The target is 50S ribosomal protein L22 from the Patescibacteria group.

Target sequence: MFKESVYNDKNIQISPRKLRLLVETSKKLTVLSALSKLKFTNTKSARVLVKAIETAIATAKNNYNLIPETLKFTSFIVNEGPKTKRTDKSHGSRFARGIIIRRHSRLNMTVKGQIK

Starting nanobody, numbered sequentially along the chain: QLQLVETGGGLVKPGGSLRLSCVVSGFTSSSYRSAWVRQAPGKELEWVSSIHPSDGKTYYEDSVKGRFTISTDNAKNTLYLQMSSLKPEDTAVYYCARLIGELKAFIYWGQGTQVTVSS

Predicted structure:
């Protein structure tokens, strides 16, 4: 018997473009294989996905009694999240100030696995 | 869409040799750093070797230096790992992987090929 487990994070401080590149290749793997490869990659974007996947595995295992080795992605989606503005305080252009827009992401993930 | 496919794994006796191949398909507008990464049973992924396309320099993990040789054939879009003097501790699934420079991350992975070194 199979069950699904859902994970959402509405405000990830990484641009959707950066996250999507990792998500698109990871979602084709089993959940444990994706976790292993993302841990090896170990960039800021990969570490965010590692934490999300570890949380999803824990929820699946503890709340739904799913077997982690059987987990597969049924959805793994990155959408636009909120934006934040930062003042650029560089001194390169004498008294110049700029606005830096940081794009954020929403992450939705569903995993499916066998009940233990 | 970029795909990597490893071949050439198998069962070999200690002291033996194998040549792994990784065929890359799909369009790419720039050179990528390519690597071999392995995973022994029950262990984490371990970097084995890399080659930089710009200057052809090669890099090896200490335990494989002198025994393994990474190379490319750009005409065939193929990455190779020549393995010699194989030991039981070299038993693993071997993946080829590519680093995307703008992300500084290994994004593309093959399915892996099994290498077993056993009497």
């Amino acid at each position: 018997m199979f069950k699904e487990s859902v994970y959402n994070d509405k405000n990830i401080q990484i641009s959707p473009r950066k996250l999507r590149l990792l998500v698109e290749t990871s979602k084709k793997l089993t959940v444990l294989s994706a976790l292993s490869k993302l841990k090896f990659t170990n960039t800021k974007s990969a570490r965010v996905l590692v934490k999300a996947i570890e949380t999803a595995i824990a929820t699946a295992k503890n709340n739904y009694n799913l077997i982690p080795e059987t987990l597969k992605f049924t959805s793994f989606i990155v959408n636009e999240g909120p934006k934040t503005k930062r003042t650029d305080k560089s001194h390169g252009s004498r008294f110049a100030r700029g606005i830096i827009i940081r794009r954020h992401s929403r992450l939705n993930m569903t995993v499916k696995g066998q009940i233990k | 869409q970029l795909q990597l496919v490893e071949t050439g794994g198998g069962l070999v006796k200690p002291g033996g040799s194998l040549r792994l191949s990784c065929v890359v398909s799909g369009f790419t507008s720039s050179s990528y750093r390519s690597a071999w990464v392995r995973q022994a049973p029950g262990k984490e992924l371990e970097w084995v070797s890399s080659i930089h396309p710009s200057d052809g320099k090669t890099y090896y993990e200490d335990s494989v230096k002198g025994r393994f040789t990474i190379s490319t054939d750009n005409a065939k879009n193929t990455l190779y790992l020549q393995m010699s003097s194989l030991k039981p501790e070299d038993t693993a699934v071997y993946y080829c992987a590519r680093l995307i420079g703008e992300l500084k991350a290994f994004i593309y992975w093959g399915q892996g090929t099994q290498v077993t070194v056993s009497s």

All structures and binding effects described here come from computation, not from measurement.

## Round 1: Y108S

Within the binder's third hypervariable loop, CDR3, the Y108S mutation decreases predicted affinity for the target. Y108 rests against target T25, whereas the serine variant cannot be placed on the target with confidence. A small hydroxyl side chain probably cannot replace the broad surface of the ring. The starting design remains the reference, the best design so far and the basis for the next mutation.

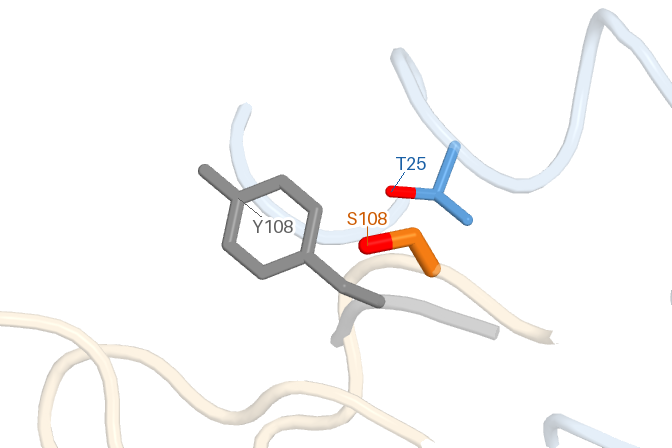
Y108S beside target T25, with the old side chain in gray, the new one in orange and the target in blue. Here and below, any dashes link polar atoms that lie close in one sampled model; a bond that most other predictions lack is treated as absent in the text.

## Round 2: K104T

Let's talk about K104T, also in CDR3. It is predicted to hurt binding. Lysine and threonine both only graze target T43, but the variant loses the backbone hydrogen bond from binder F106 to target T41. Threonine branches close to the backbone and may shift the loop. The reference keeps K104.

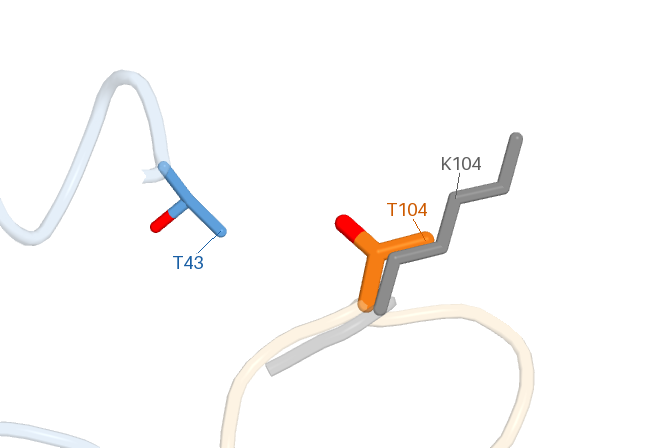
K104T, shown with target T43.

## Round 3: K104L

If I had to sum up the prediction for K104L in a word, it'd be worse. Lysine's light touch on target T43 gives way to a complex with no reliable pose. Since neither leucine nor threonine matches it, a long, flexible, charged side chain may suit this position, though its sparse contact does not show why. K104 stays.

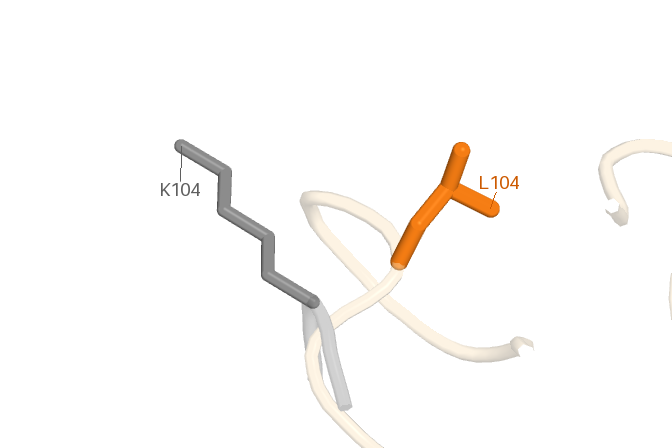
K104L, with no target residue near enough to draw.

## Round 4: I107T

The I107T form of the binder is expected to grip the target about as tightly as the reference. In CDR3, I107 lies against target L22 and makes a backbone hydrogen bond to target T25. Threonine keeps the bond and gives up the packing, which suggests that this hydrophobic contact is dispensable. The mutation is not carried forward.

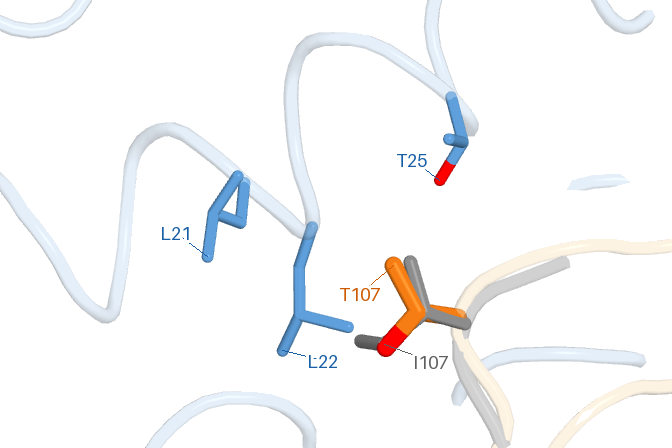
I107T among target L21, L22 and T25.

## Round 5: F106N

Here's my read on F106N: a large predicted loss in affinity. CDR3 residue F106 packs against target F40 and forms the backbone hydrogen bond to target T41. With asparagine, no dependable binding arrangement emerges. A polar amide is probably a poor partner for the target's aromatic ring, and the reference is unchanged.

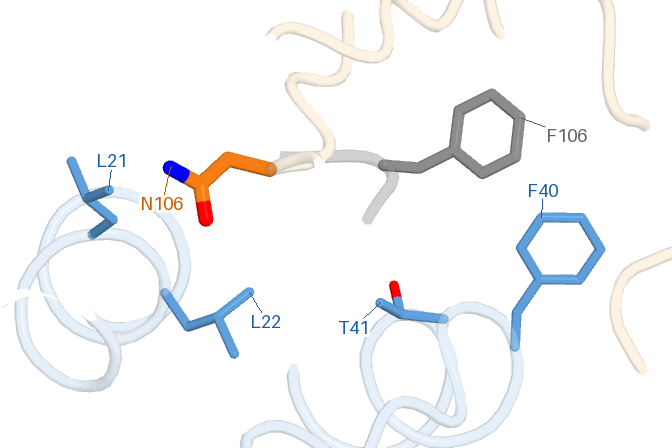
F106N laid onto the reference's pose, with target L21, L22, F40 and T41.

## Round 6: I107V

The I107V mutation increases the binder's computed affinity. Valine preserves the backbone hydrogen bond to target T25 and now packs against that residue instead of target L22. It has roughly threonine's shape, with a methyl in place of the hydroxyl, so being both compact and nonpolar may be what helps. This variant becomes the reference.

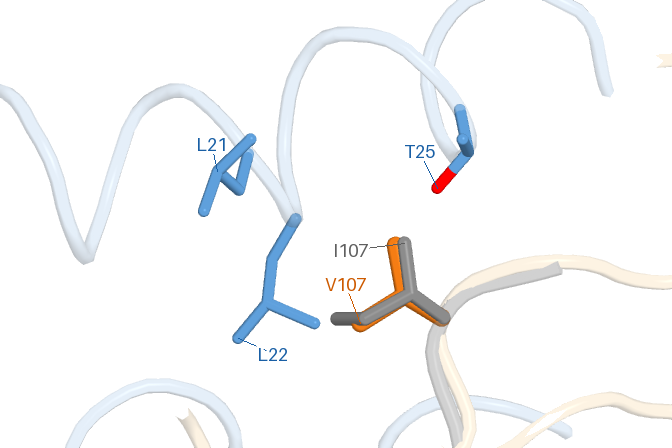
I107V with target L21, L22 and T25.

## Round 7: E102R

Consider E102R, a charge reversal in CDR3. It leaves predicted binding about the same. E102 forms a salt bridge with target R17, and arginine instead puts a positive charge beside that positive residue. The contacts do not explain why this is tolerated, although water can weaken interactions between exposed charges. The reference retains E102.

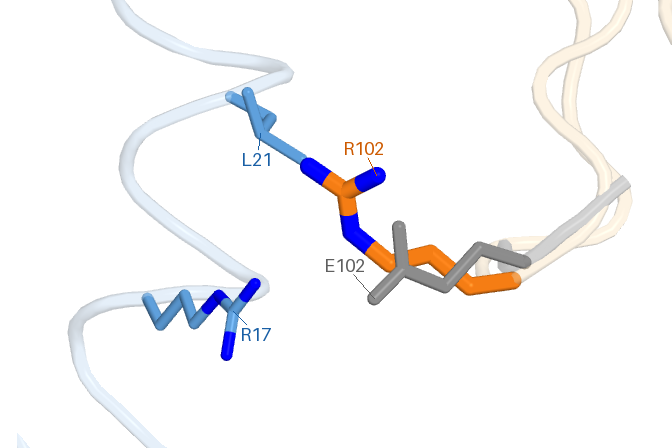
E102R near target R17 and L21.

## Round 8: K104T

In a word, the prediction for K104T on the V107 reference is worse. Either side chain just brushes target T43, as in round 2, but this time no contact disappears elsewhere. The hydrogen bond lost earlier is therefore unlikely to be the whole explanation. Lysine stays, perhaps favored for an effect on loop shape or charge.

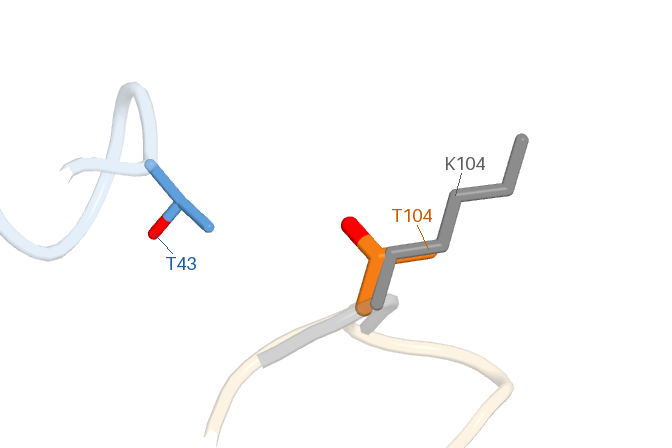
K104T in the V107 background, beside target T43.

## Round 9: L103D

The L103D form is modelled as gripping the target less tightly. In the reference, this CDR3 leucine sits against target K18 and L21, while aspartate only skims target K18 and T43. Binder V107 picks up target L21, and the salt bridge from binder E102 to target R17 disappears. Given round 7, the loss of leucine's nonpolar surface is the likelier cause. L103 is retained.

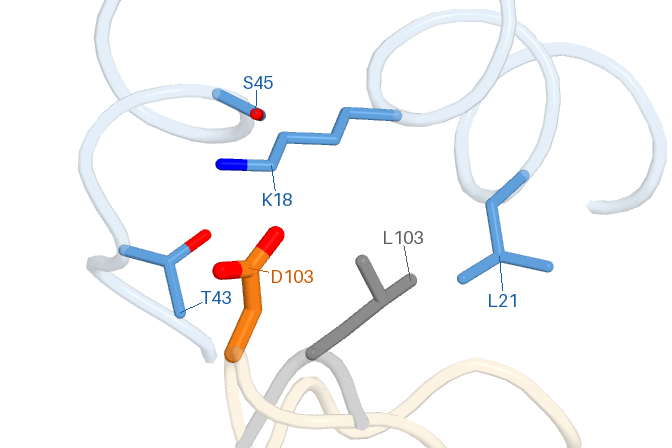
L103D with target K18, L21, T43 and S45.

## Round 10: F106D

My read on F106D is a steep drop in predicted affinity. Phenylalanine contacts target F40 and T41, but the aspartate variant finds no trustworthy pose. Stripping water from a carboxylate to set it against a nonpolar ring is costly, which plausibly accounts for the result. The reference stands.

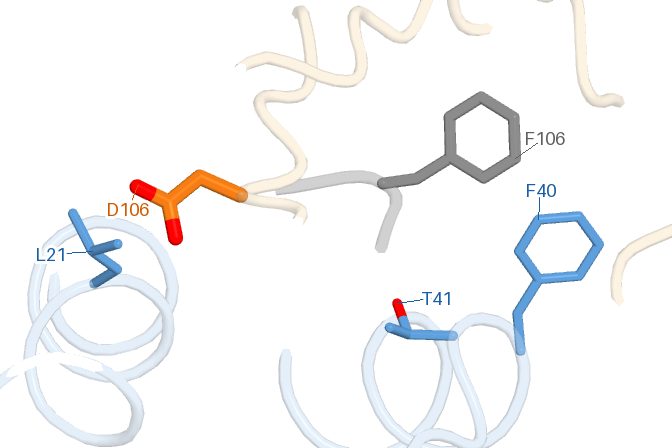
F106D superimposed on the reference's pose, with target L21, F40 and T41.

## Round 11: A105Y

Within CDR3, the A105Y mutation greatly decreases predicted affinity. Alanine lightly touches target T41 and T43, and tyrosine packs more fully against T43. However, binder L103 leaves target K18 and L21, and binder E102 loses its salt bridge to target R17. The ring seems to gain its contact by displacing the neighboring stretch of loop. The reference keeps A105.

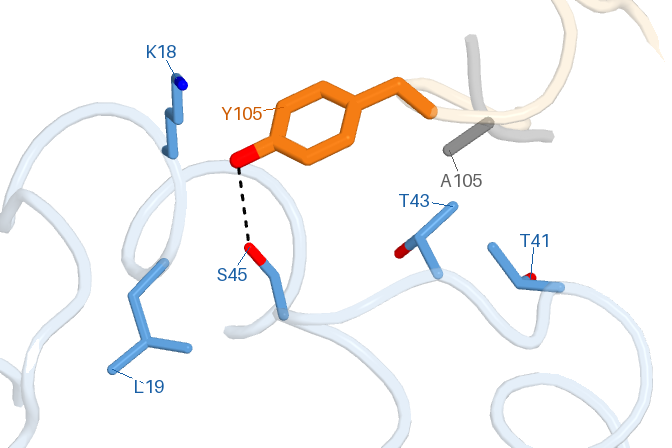
A105Y amid target K18, L19, T41, T43 and S45.

## Round 12: A105N

Let's turn to A105N. It is expected to hurt binding. Asparagine converts alanine's faint contact with target T43 into a hydrogen bond, yet binder E102 and L103 lose the same interactions as with tyrosine. Even a moderately larger side chain may crowd the loop, at a cost the new bond does not repay. Alanine stays.

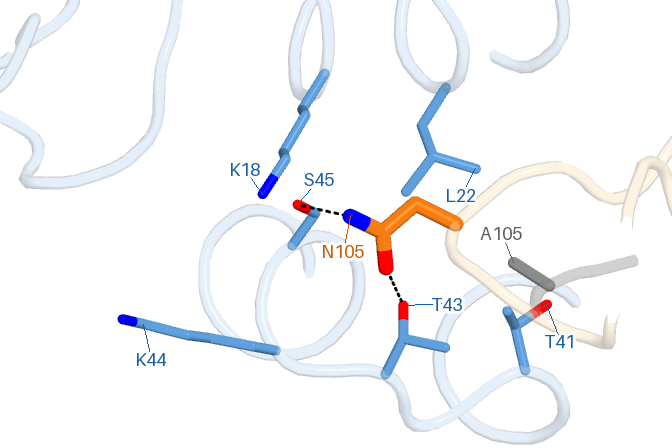
A105N with target K18, L22, T41, T43, K44 and S45.

## Round 13: A105K

If I had to sum up the computed result for A105K, it'd be much worse. Alanine fits beside target T41 and T43, whereas lysine leaves the binder's placement uncertain. Crowding is again plausible, and nearby target K18 could add charge repulsion. The mutation is set aside.

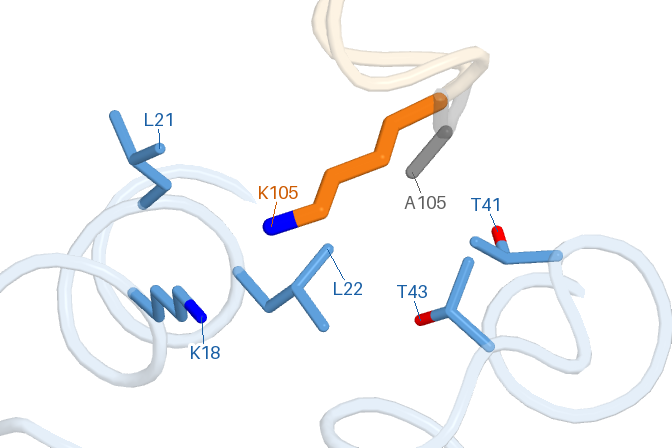
A105K alongside target K18, L21, L22, T41 and T43.

## Round 14: F106H

The F106H form is predicted to hold the target far less tightly. The arrangement that seats phenylalanine on target F40 is no longer confidently recovered. Histidine is aromatic but considerably more polar, so a ring alone appears insufficient. Together with asparagine and aspartate, it points to a need for hydrophobicity. The reference does not change.

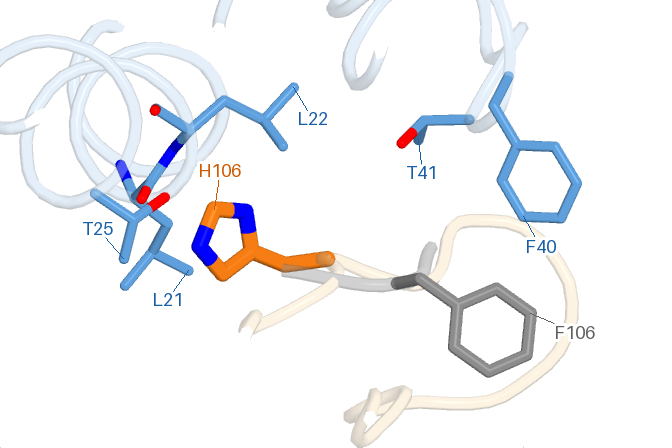
F106H with target L21, L22, T25, F40 and T41.

## Round 15: A105P

Here's how I read A105P: a large loss in modelled affinity. Alanine's glancing contacts with target T41 and T43 give way to an unresolved pose. Proline adds bulk, restricts backbone rotation and removes the amide hydrogen, any of which could disturb a closely fitted loop. A105 is kept.

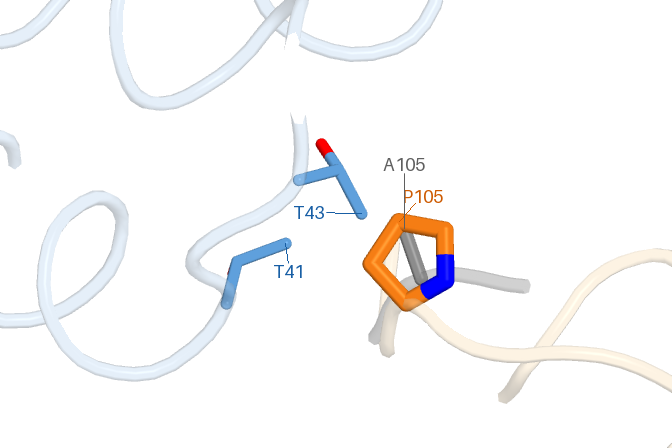
A105P next to target T41 and T43.

## Round 16: L99E

Near the start of CDR3, the L99E mutation increases the binder's predicted affinity. Neither leucine nor glutamate touches the target consistently. Elsewhere, binder I100 gains packing against target L21 and binder V107 against target L22, while binder F106 loses its contact with target F40. The benefit is probably indirect, with the loop settling differently against the target's leucines. E99 joins V107 in the new reference.

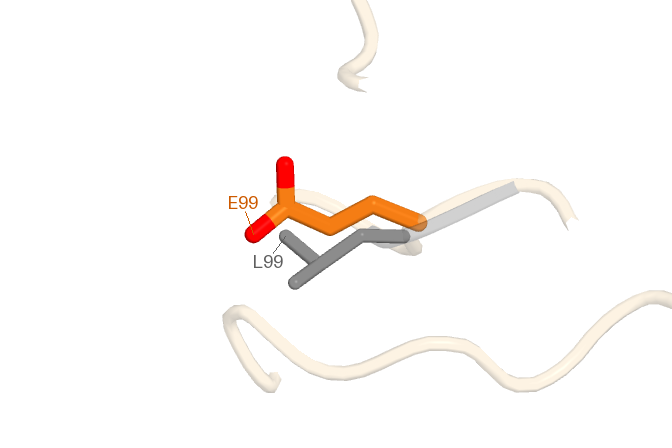
L99E, with no target residue close enough to show.

## Round 17: F106V

Let's talk about F106V. It is predicted to help binding. In the current reference, F106 keeps its backbone hydrogen bond to target T41 but no longer lies against target F40. Valine holds that bond and restores the packing, and binder framework residue Q39 gains a hydrogen bond to target S36.

Unlike the earlier replacements here, valine is hydrophobic, and its smaller size may suit the rearranged loop. It is tested only alongside E99, so its benefit may depend on that background. The mutation is carried forward.

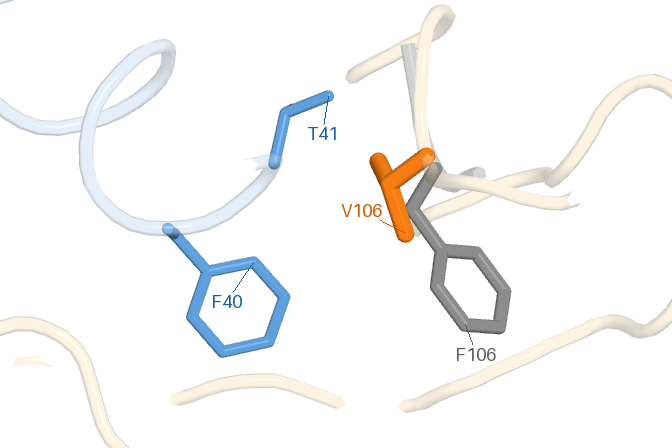
F106V beside target F40 and T41.

## What the target favors

The best design combines I107V, L99E and F106V. It is predicted to bind far better than the starting nanobody, with moderate confidence in the modelled interface.

Final sequence: QLQLVETGGGLVKPGGSLRLSCVVSGFTSSSYRSAWVRQAPGKELEWVSSIHPSDGKTYYEDSVKGRFTISTDNAKNTLYLQMSSLKPEDTAVYYCAREIGELKAVVYWGQGTQVTVSS

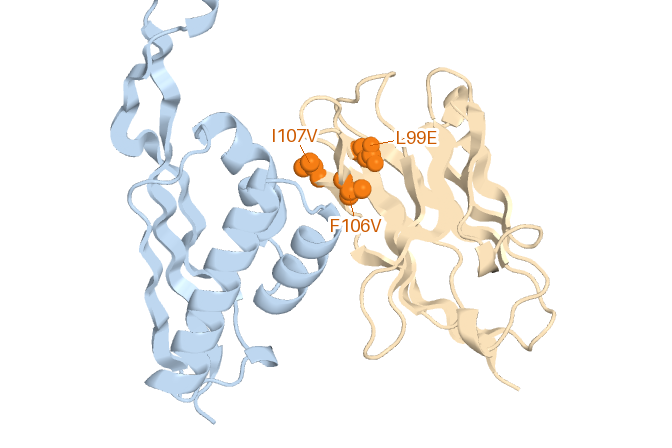
The whole final complex, with the target in pale blue, the binder in pale orange and the side chains changed by L99E, F106V and I107V as orange spheres.

The predictions favor a largely hydrophobic fit to the target's helical surface. From the binder's framework, V37, L45, W47 and W109 gather around target F40, while binder L45, Y95 and W109 lie against target K37. These positions are never varied, so their importance is inferred from contacts alone.

In CDR3, the favored side chains at 106 and 107 are compact and nonpolar. Valines there meet target F40 and L22 and keep the backbone hydrogen bonds to target T41 and T25. Binder I100 and L103 supply nonpolar surface for target L21, and tyrosine is preferred to serine at 108, against target T25. The predictions also favor a small alanine at 105, lysine at 104 and glutamate at 99, although these binder residues make little or no direct contact. The salt bridge from binder E102 to target R17 appears optional.

The changes to avoid in the binder, by these predictions, are polar or charged side chains at 106, aspartate at 103, threonine or leucine at 104, and larger residues or proline at 105. A new local contact is unlikely to help if it pulls the rest of the loop off the target's hydrophobic surface.